Designing a minibinder against a fungal concanavalin A-like domain protein

A strand phenylalanine, covered by a cluster of side chains from one binder helix, was the landmark of this site. It belonged to the target, a beta-xylosidase C-terminal concanavalin A-like domain-containing protein from leotiomyceta.

Target sequence: MSQFKFANSNEKVPGDGTPPAEFAIKAPPSTDIWSKPPSSIRFTAPILYQSVPLESFKRARAAFNAQWQKKYDQGGLIIVLNATDGSQKWVKTGIELTHGRPHLSVVTKDRWADWGLLPVPSGGAAATLELVREQDNSLWIYLKSPIREVTWVFEEQNVQDCWVGVYAARPSSEGGELFVNFGHLVIDLA

Starting minibinder, 64 residues in three helices: DDDDLSLEELRNLNDEQRYERGKKMAARWTAQYEKLQGRKLNPEEREKKMEELTSLGVSMLRSL

Computed backbone of the complex, before any changes:
């Protein structure tokens, strides 16, 4: 497995750059990944990632859980497209606590964040999600069955660097730090 | 060994196997928690954390 790096965190990368099979991420309060320009742009949450060429991406899978306690507590998988001009586009998918219960969450950010939600079918605190580059060159997101297609990710031009990995965030200013547990992390490249 | 199980093998664990694997996962997450906290948990704290994380680990295995 390639070396992992952290964005938005001063913590050491788990396993000295090669995460063990089970690891955790600590998210400070007041952290998020969101974009509603011009009023709200937040890219402050820890992301543990590999840098990969966008064209090499095949799939990513992770299982994760946490004690989701504060509104908008979240964690899951993320792909970030870093353009040559310094701009970013991203897709995050995971669990997010909203409306009093955990939801499966997909947020796509081409220019503005667009948020899709579905209550976690089990009602529980754990999920396994998979991001797949399918034959139609779209990004497909699976919870055993497909839950979202994102058509633009692999069509983007001038992507200098692609981050693929996991994230955790606690947008609430209260409640201390959130710990999100991860397992079964897979990132497959061509 | 157990860390090399395929996704299909993990999906086919029975309840006892899931519980035992959940405990192993919980031990690893507990160690990560202590590292991130910068301290060791005392025995009572550790027991509570292990129970919590074993339950979450079993739930995660069922989510595969």
């Amino acid at each position: 497995m390639s070396q992992f790096k952290f964005a938005n965190s001063n913590e050491k990368v788990p396993g000295d750059g090669t995460p063990p099979a089970e690891f955790a991420i600590k998210a400070p309060p007041s952290t998020d990944i969101w974009s509603k320009p011009p009023s709200s742009i937040r890219f402050t949450a820890p992301i543990l990632y590999q840098s990969v060429p966008l064209e090499s991406f095949k799939r990513a899978r992770a299982a994760f859980n946490a004690q989701w306690q504060k509104k908008y507590d979240q964690g899951g998988l993320i792909i970030v497209l870093n353009a040559t001009d310094g701009s970013q586009k991203w897709v995050k998918t995971g669990i997010e606590l909203t409306h009093g219960r955990p939801h499966l969450s997909v947020v796509t950010k081409d220019r503005w964040a667009d948020w899709g939600l579905l209550p976690v079918p089990s009602g529980g605190a754990a999920a396994t999600l998979e991001l797949v580059r399918e034959q139609d060159n779209s990004l497909w997101i699976y919870l055993k069955s497909p839950i979202r297609e994102v058509t633009w990710v692999f069509e983007e031009q001038n992507v200098q660097d692609c981050w693929v990995g996991v994230y955790a965030a606690r947008p609430s200013s209260e409640g201390g730090e959130l710990f999100v547990n991860f397992g079964h992390l897979v990132i497959d490249l061509a | 060994d157990d860390d090399d199980l395929s996704l299909e093998e993990l999906r086919n664990l029975n309840d006892e196997q899931r519980y035992e694997r959940g405990k192993k996962m919980a031990a690893r997450w507990t160690a990560q928690y202590e590292k991130l906290q910068g301290r060791k948990l005392n025995p009572e704290e550790r027991e509570k954390k292990m129970e919590e994380l074993t339950s979450l680990g079993v739930s995660m295995l069922r989510s595969l």

That landmark was target Phe179. Binder helix 2 lay across it and the target strand from Glu22 to Lys26, while helix 3 ran past target Asn65 and Thr128. All structures and outcomes here were computational predictions, with no experimental check. Each mutant carried changes to the baseline, meaning the best binder design up to that point.

1. L10N+E52Y changed binder Leu10, which rested on target His184, and Glu52, which lay against target Gln67. The pair was predicted to disfavor binding and was dropped. The tyrosine still met Gln67, but the asparagine hardly reached His184, a possible source of the loss.

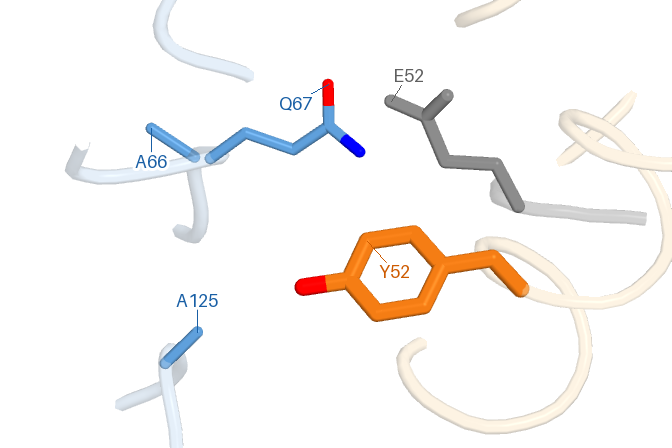
E52Y near target Ala66, Gln67 and Ala125, with the old side chain gray, the new one orange and target residues blue. Only one of the repeated predictions is pictured each time, with dashes for its possible hydrogen bonds; the text counts only contacts that most of the models share.

2. M25R+L36A replaced binder Met25, which touched target Glu22, and Leu36, which contacted target Glu11, Ala24, Lys26 and Phe179. This mutant was modelled as a far weaker binder than the baseline and was discarded. It could not be placed reliably on the target, so any explanation was a guess, though alanine would fill little of the leucine's space.

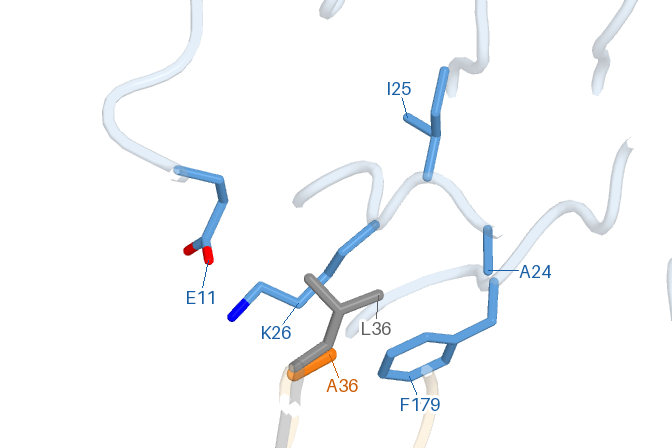
L36A laid onto the earlier design's pose, with target Glu11, Ala24, Ile25, Lys26 and Phe179.

3. L53Q altered a helix 3 leucine that only grazed target Asn181. The predicted interaction benefited, and this became the baseline. The glutamine hydrogen-bonded to Asn181, whose polar amide probably found a better partner in another amide than in a hydrocarbon.

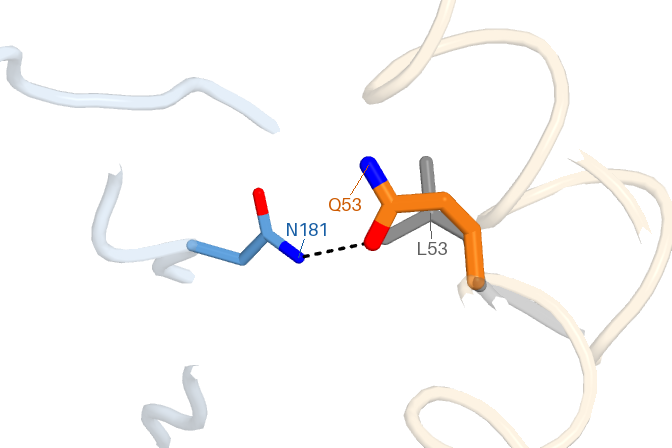
L53Q beside target Asn181.

4. Q53M+L61V swapped out that glutamine along with binder Leu61, which brushed target His184. When assessed computationally, the mutant underperformed the baseline and was set aside. The methionine lay against target Asn181 without a hydrogen bond, and the valine made no lasting contact. The missing bond was the likelier cause, although neither change was tested alone.

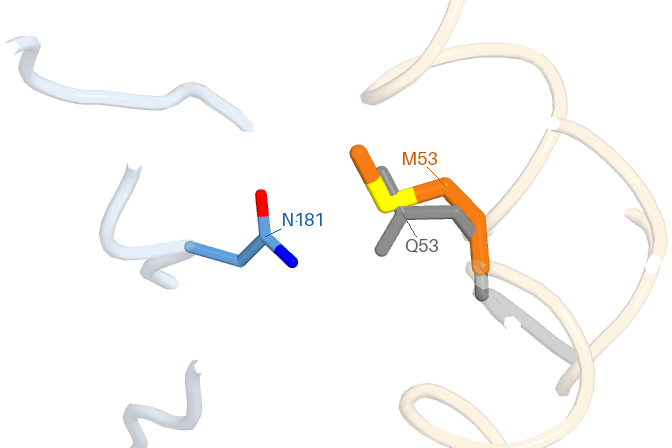
Q53M beside target Asn181.

5. W29L+L64H changed binder Trp29, which covered target Glu22, Phe23 and Asn181 and hydrogen-bonded to the backbone of Phe23 and Phe182, and binder Leu64, which sat on target Thr128 and His184. Predicted affinity stayed about the same, so the baseline stood. The new leucine kept the packing without the backbone bonds, while the histidine added hydrogen bonds to Thr128 and His184. A gain may have offset a loss.

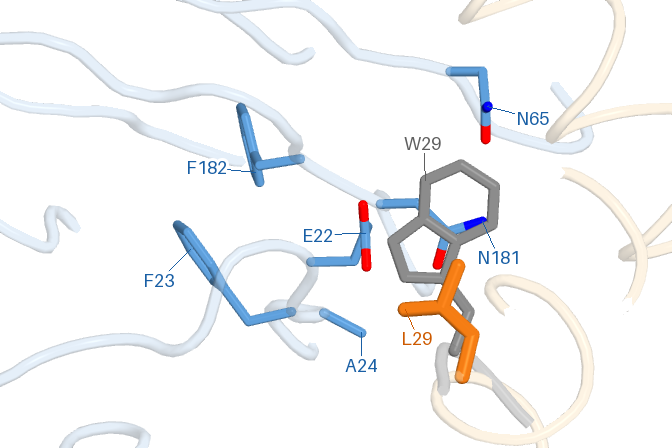
W29L among target Glu22, Phe23, Asn181 and Phe182.

6. L36W+Q53Y put aromatics in place of binder Leu36, seated on target Ala24, Lys26 and Phe179, and Gln53, the partner of target Asn181. The combination was predicted to be detrimental to binding and was not kept. The tryptophan occupied the same patch and hydrogen-bonded to target Glu11, but the backbone bond to Lys26 disappeared. The tyrosine made no bond to Asn181, and binder Trp29 lost its bond to target Phe182. The bulkier rings may have disturbed the fit.

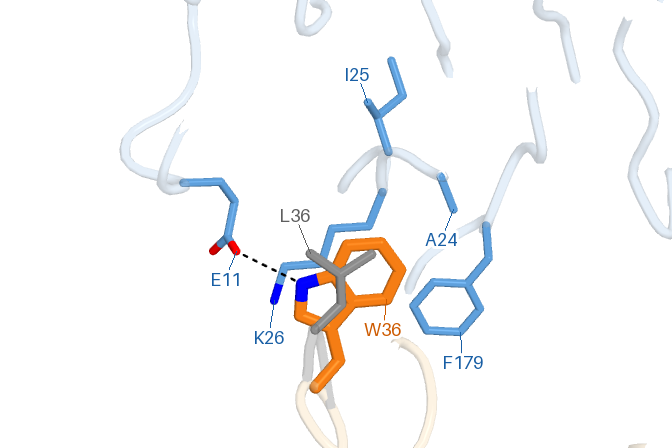
L36W with target Glu11, Ala24, Ile25, Lys26 and Phe179.

7. W29N+E52Y replaced the tryptophan lying over target Glu22, Phe23 and Asn181, plus a glutamate now only skimming target Gln67. The changes strongly disfavored predicted binding and were rejected. No trustworthy binding position emerged. Since leucine had been tolerated at binder position 29, asparagine perhaps lacked the necessary nonpolar bulk, but E52Y had also featured in an earlier loss.

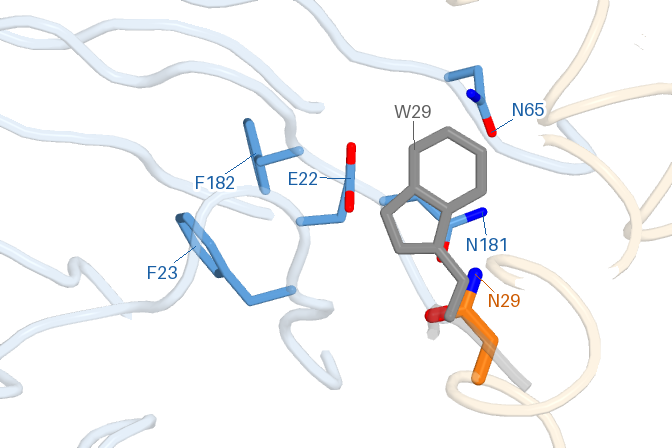
W29N with target Glu22, Phe23, Asn65, Asn181 and Phe182.

8. R62Q removed a positive charge from a binder position at the fringe of target Lys144. The mutant was predicted to be about as effective a binder as the baseline, which stayed. The glutamine was just as peripheral, suggesting that any repulsion between arginine and lysine had mattered little.

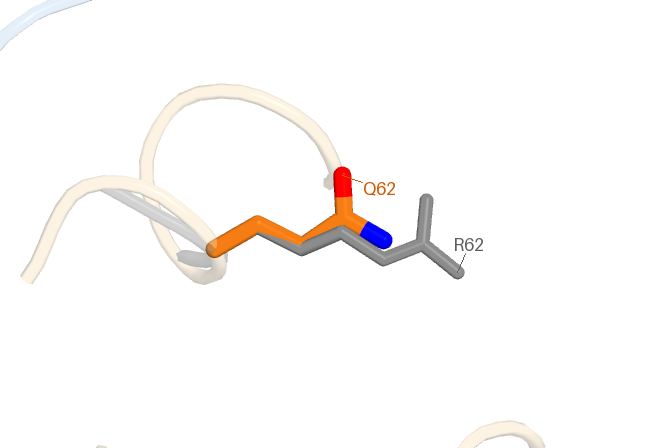
R62Q, with no target residue close enough to draw.

9. M60I+L64V changed binder Met60, which lay on target Ala63, Phe64 and Phe182, and binder Leu64, on target Thr128 and His184. The modelled interaction suffered badly, and both changes were dropped. The isoleucine traded Phe182 for target Asn65, while the valine left Thr128 and His184 and made a backbone hydrogen bond to target Lys144. These shorter, beta-branched side chains may have lacked reach, and they also suit helices less well.

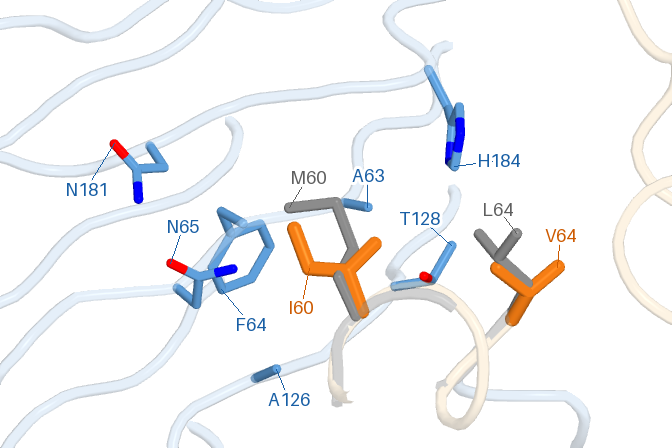
M60I+L64V with target Ala63, Phe64, Asn65, Thr128 and His184.

10. Q37V+S63T altered binder Gln37, against target Phe179, and Ser63, which touched target Ala127 and hydrogen-bonded to Thr128. In the predictions this mutant outperformed the baseline and replaced it. The valine offered Phe179 a nonpolar surface, and the threonine kept the serine's contacts while also reaching target Ala126. Better packing at either spot could have explained the gain.

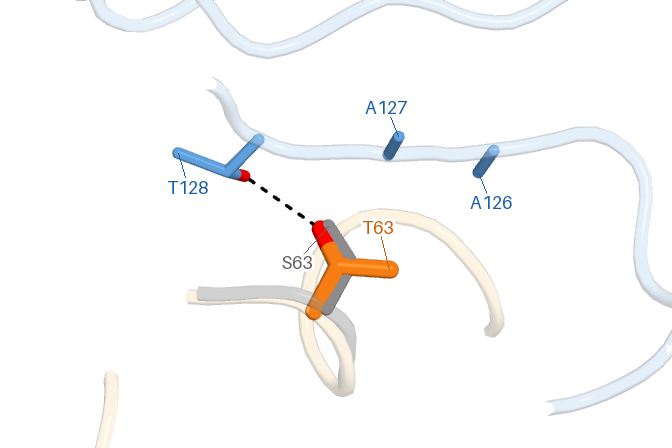
S63T with target Ala126, Ala127 and Thr128.

11. L10E+Q32S changed binder Leu10, by now scarcely touching target His184, and Gln32, which leaned on target Phe23. Predicted affinity went up, and both changes were carried forward. The glutamate packed against His184 and hydrogen-bonded to it, while the serine bonded to the backbone of target Ala24. Elsewhere, binder Leu7 met target Arg61 and His184, and binder Arg21 formed a salt bridge with target Glu22. The added polar pairings probably helped, though neither change could be credited alone.

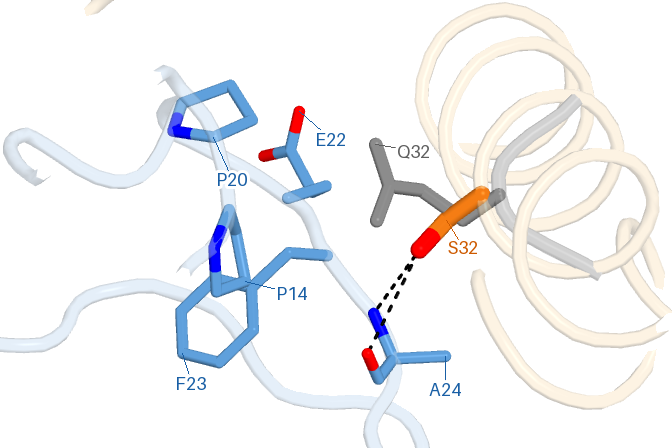
Q32S with target Pro14, Pro20, Glu22, Phe23 and Ala24.

12. E52R+L56A reversed a charge at the edge of target Gln67 and shortened a leucine resting on target Asn65. Together they were predicted to be roughly neutral for binding, leaving the baseline in place. The arginine settled against Gln67 while the alanine nearly lost Asn65. Either the effects cancelled or neither mattered much.

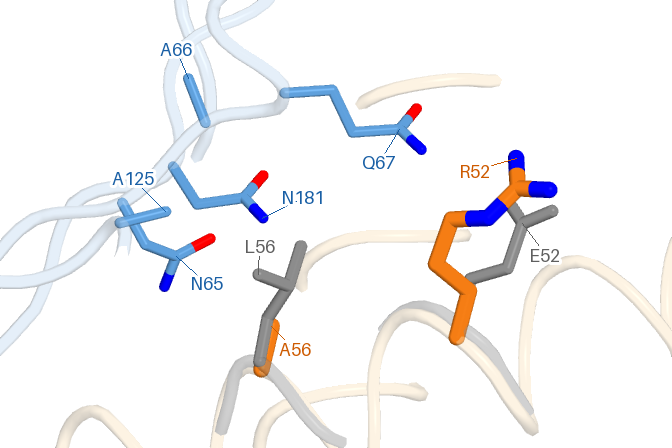
E52R+L56A with target Asn65, Ala66 and Gln67.

13. R28L+S32P replaced binder Arg28, salt-bridged to target Glu22, and Ser32, bonded to the target's Ala24 backbone. The pair heavily disfavored computed binding and was discarded. The leucine touched Glu22 but could not pair with its charge, the proline had no stable contact, and binder Leu36 lost target Glu11, Ala24 and Ile25. Proline may also have distorted helix 2.

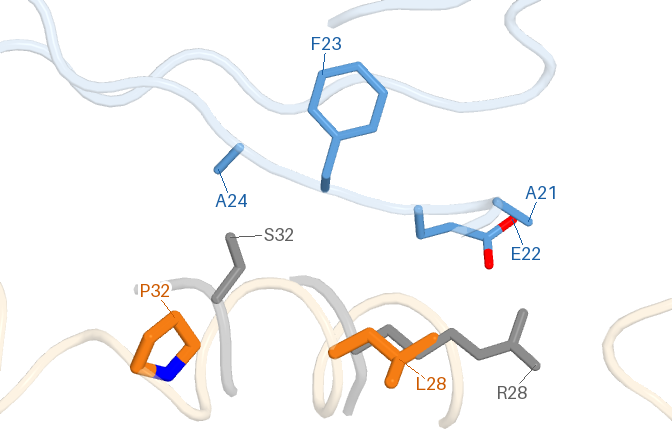
R28L+S32P with target Ala21, Glu22, Phe23 and Ala24.

14. L56F+R62K changed the leucine on target Asn65 and the arginine just within reach of target Lys144. The mutant was expected to bind about as well as the baseline and was not adopted. The phenylalanine spread over target Asn65, Ala66 and Gln67, with a backbone hydrogen bond to Asn65, while the lysine stayed marginal. The contacts did not explain why this extra coverage brought no gain.

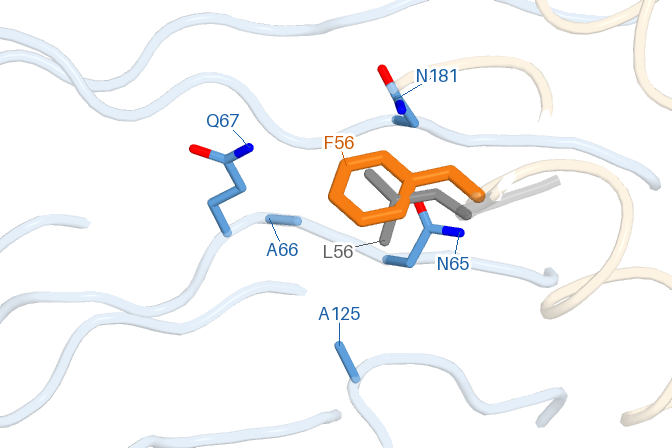
L56F with target Asn65, Ala66 and Gln67.

15. E10R+L36Q altered binder Glu10, bonded to target His184, and Leu36, nestled among target Glu11, Ala24, Ile25, Lys26 and Phe179. The predicted interaction suffered greatly, so the baseline remained. The arginine preserved the His184 contacts. The glutamine bonded to the backbone of Ala24 and Lys26 but packed only against Phe179. Lost leucine packing seemed the likelier cause, although the charge reversal could have contributed.

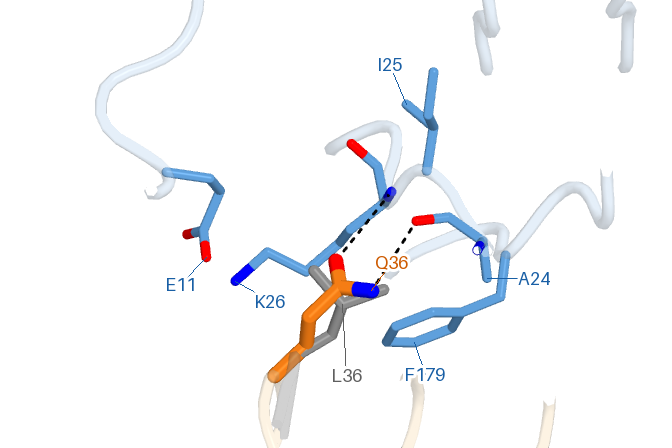
L36Q with target Glu11, Ala24, Ile25, Lys26 and Phe179.

The best design was mutant 11, which carried L10E+Q32S+Q37V+L53Q+S63T. It was predicted to bind far better than the start, with a confidently modelled interface.

Final sequence: DDDDLSLEEERNLNDEQRYERGKKMAARWTASYEKLVGRKLNPEEREKKMEEQTSLGVSMLRTL

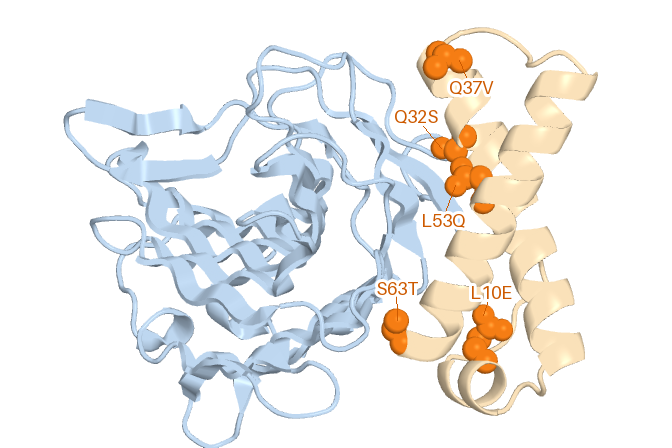
The final complex, with the target pale blue, the binder pale orange and side chains that differ from the start as orange spheres.

Overall, the predictions favored nonpolar packing surrounded by matched polar partners. On binder helix 2, that meant Leu36, Tyr33 and Val37 around target Phe179, a sizeable hydrophobic residue at 29 over target Phe23, a small hydrogen-bonding residue at 32, and arginines at 21 and 28 for target Glu22. On helix 3, Gln53 facing target Asn181 was the only gain traced to a single change. The favored design also had flexible Met60 on target Ala63 and Phe64, a hydroxyl at binder position 63 for target Thr128, and binder Leu7, Glu10 and Leu64 around target His184. Binder positions 56 and 62 appeared tolerant.

The warnings all came from paired changes, so individual blame remained uncertain. The predictions disfavored binders with a tiny, polar or oversized residue at 36, methionine or tyrosine at 53, asparagine at 29, beta-branched residues at both 60 and 64, or proline at 32 combined with loss of Arg28.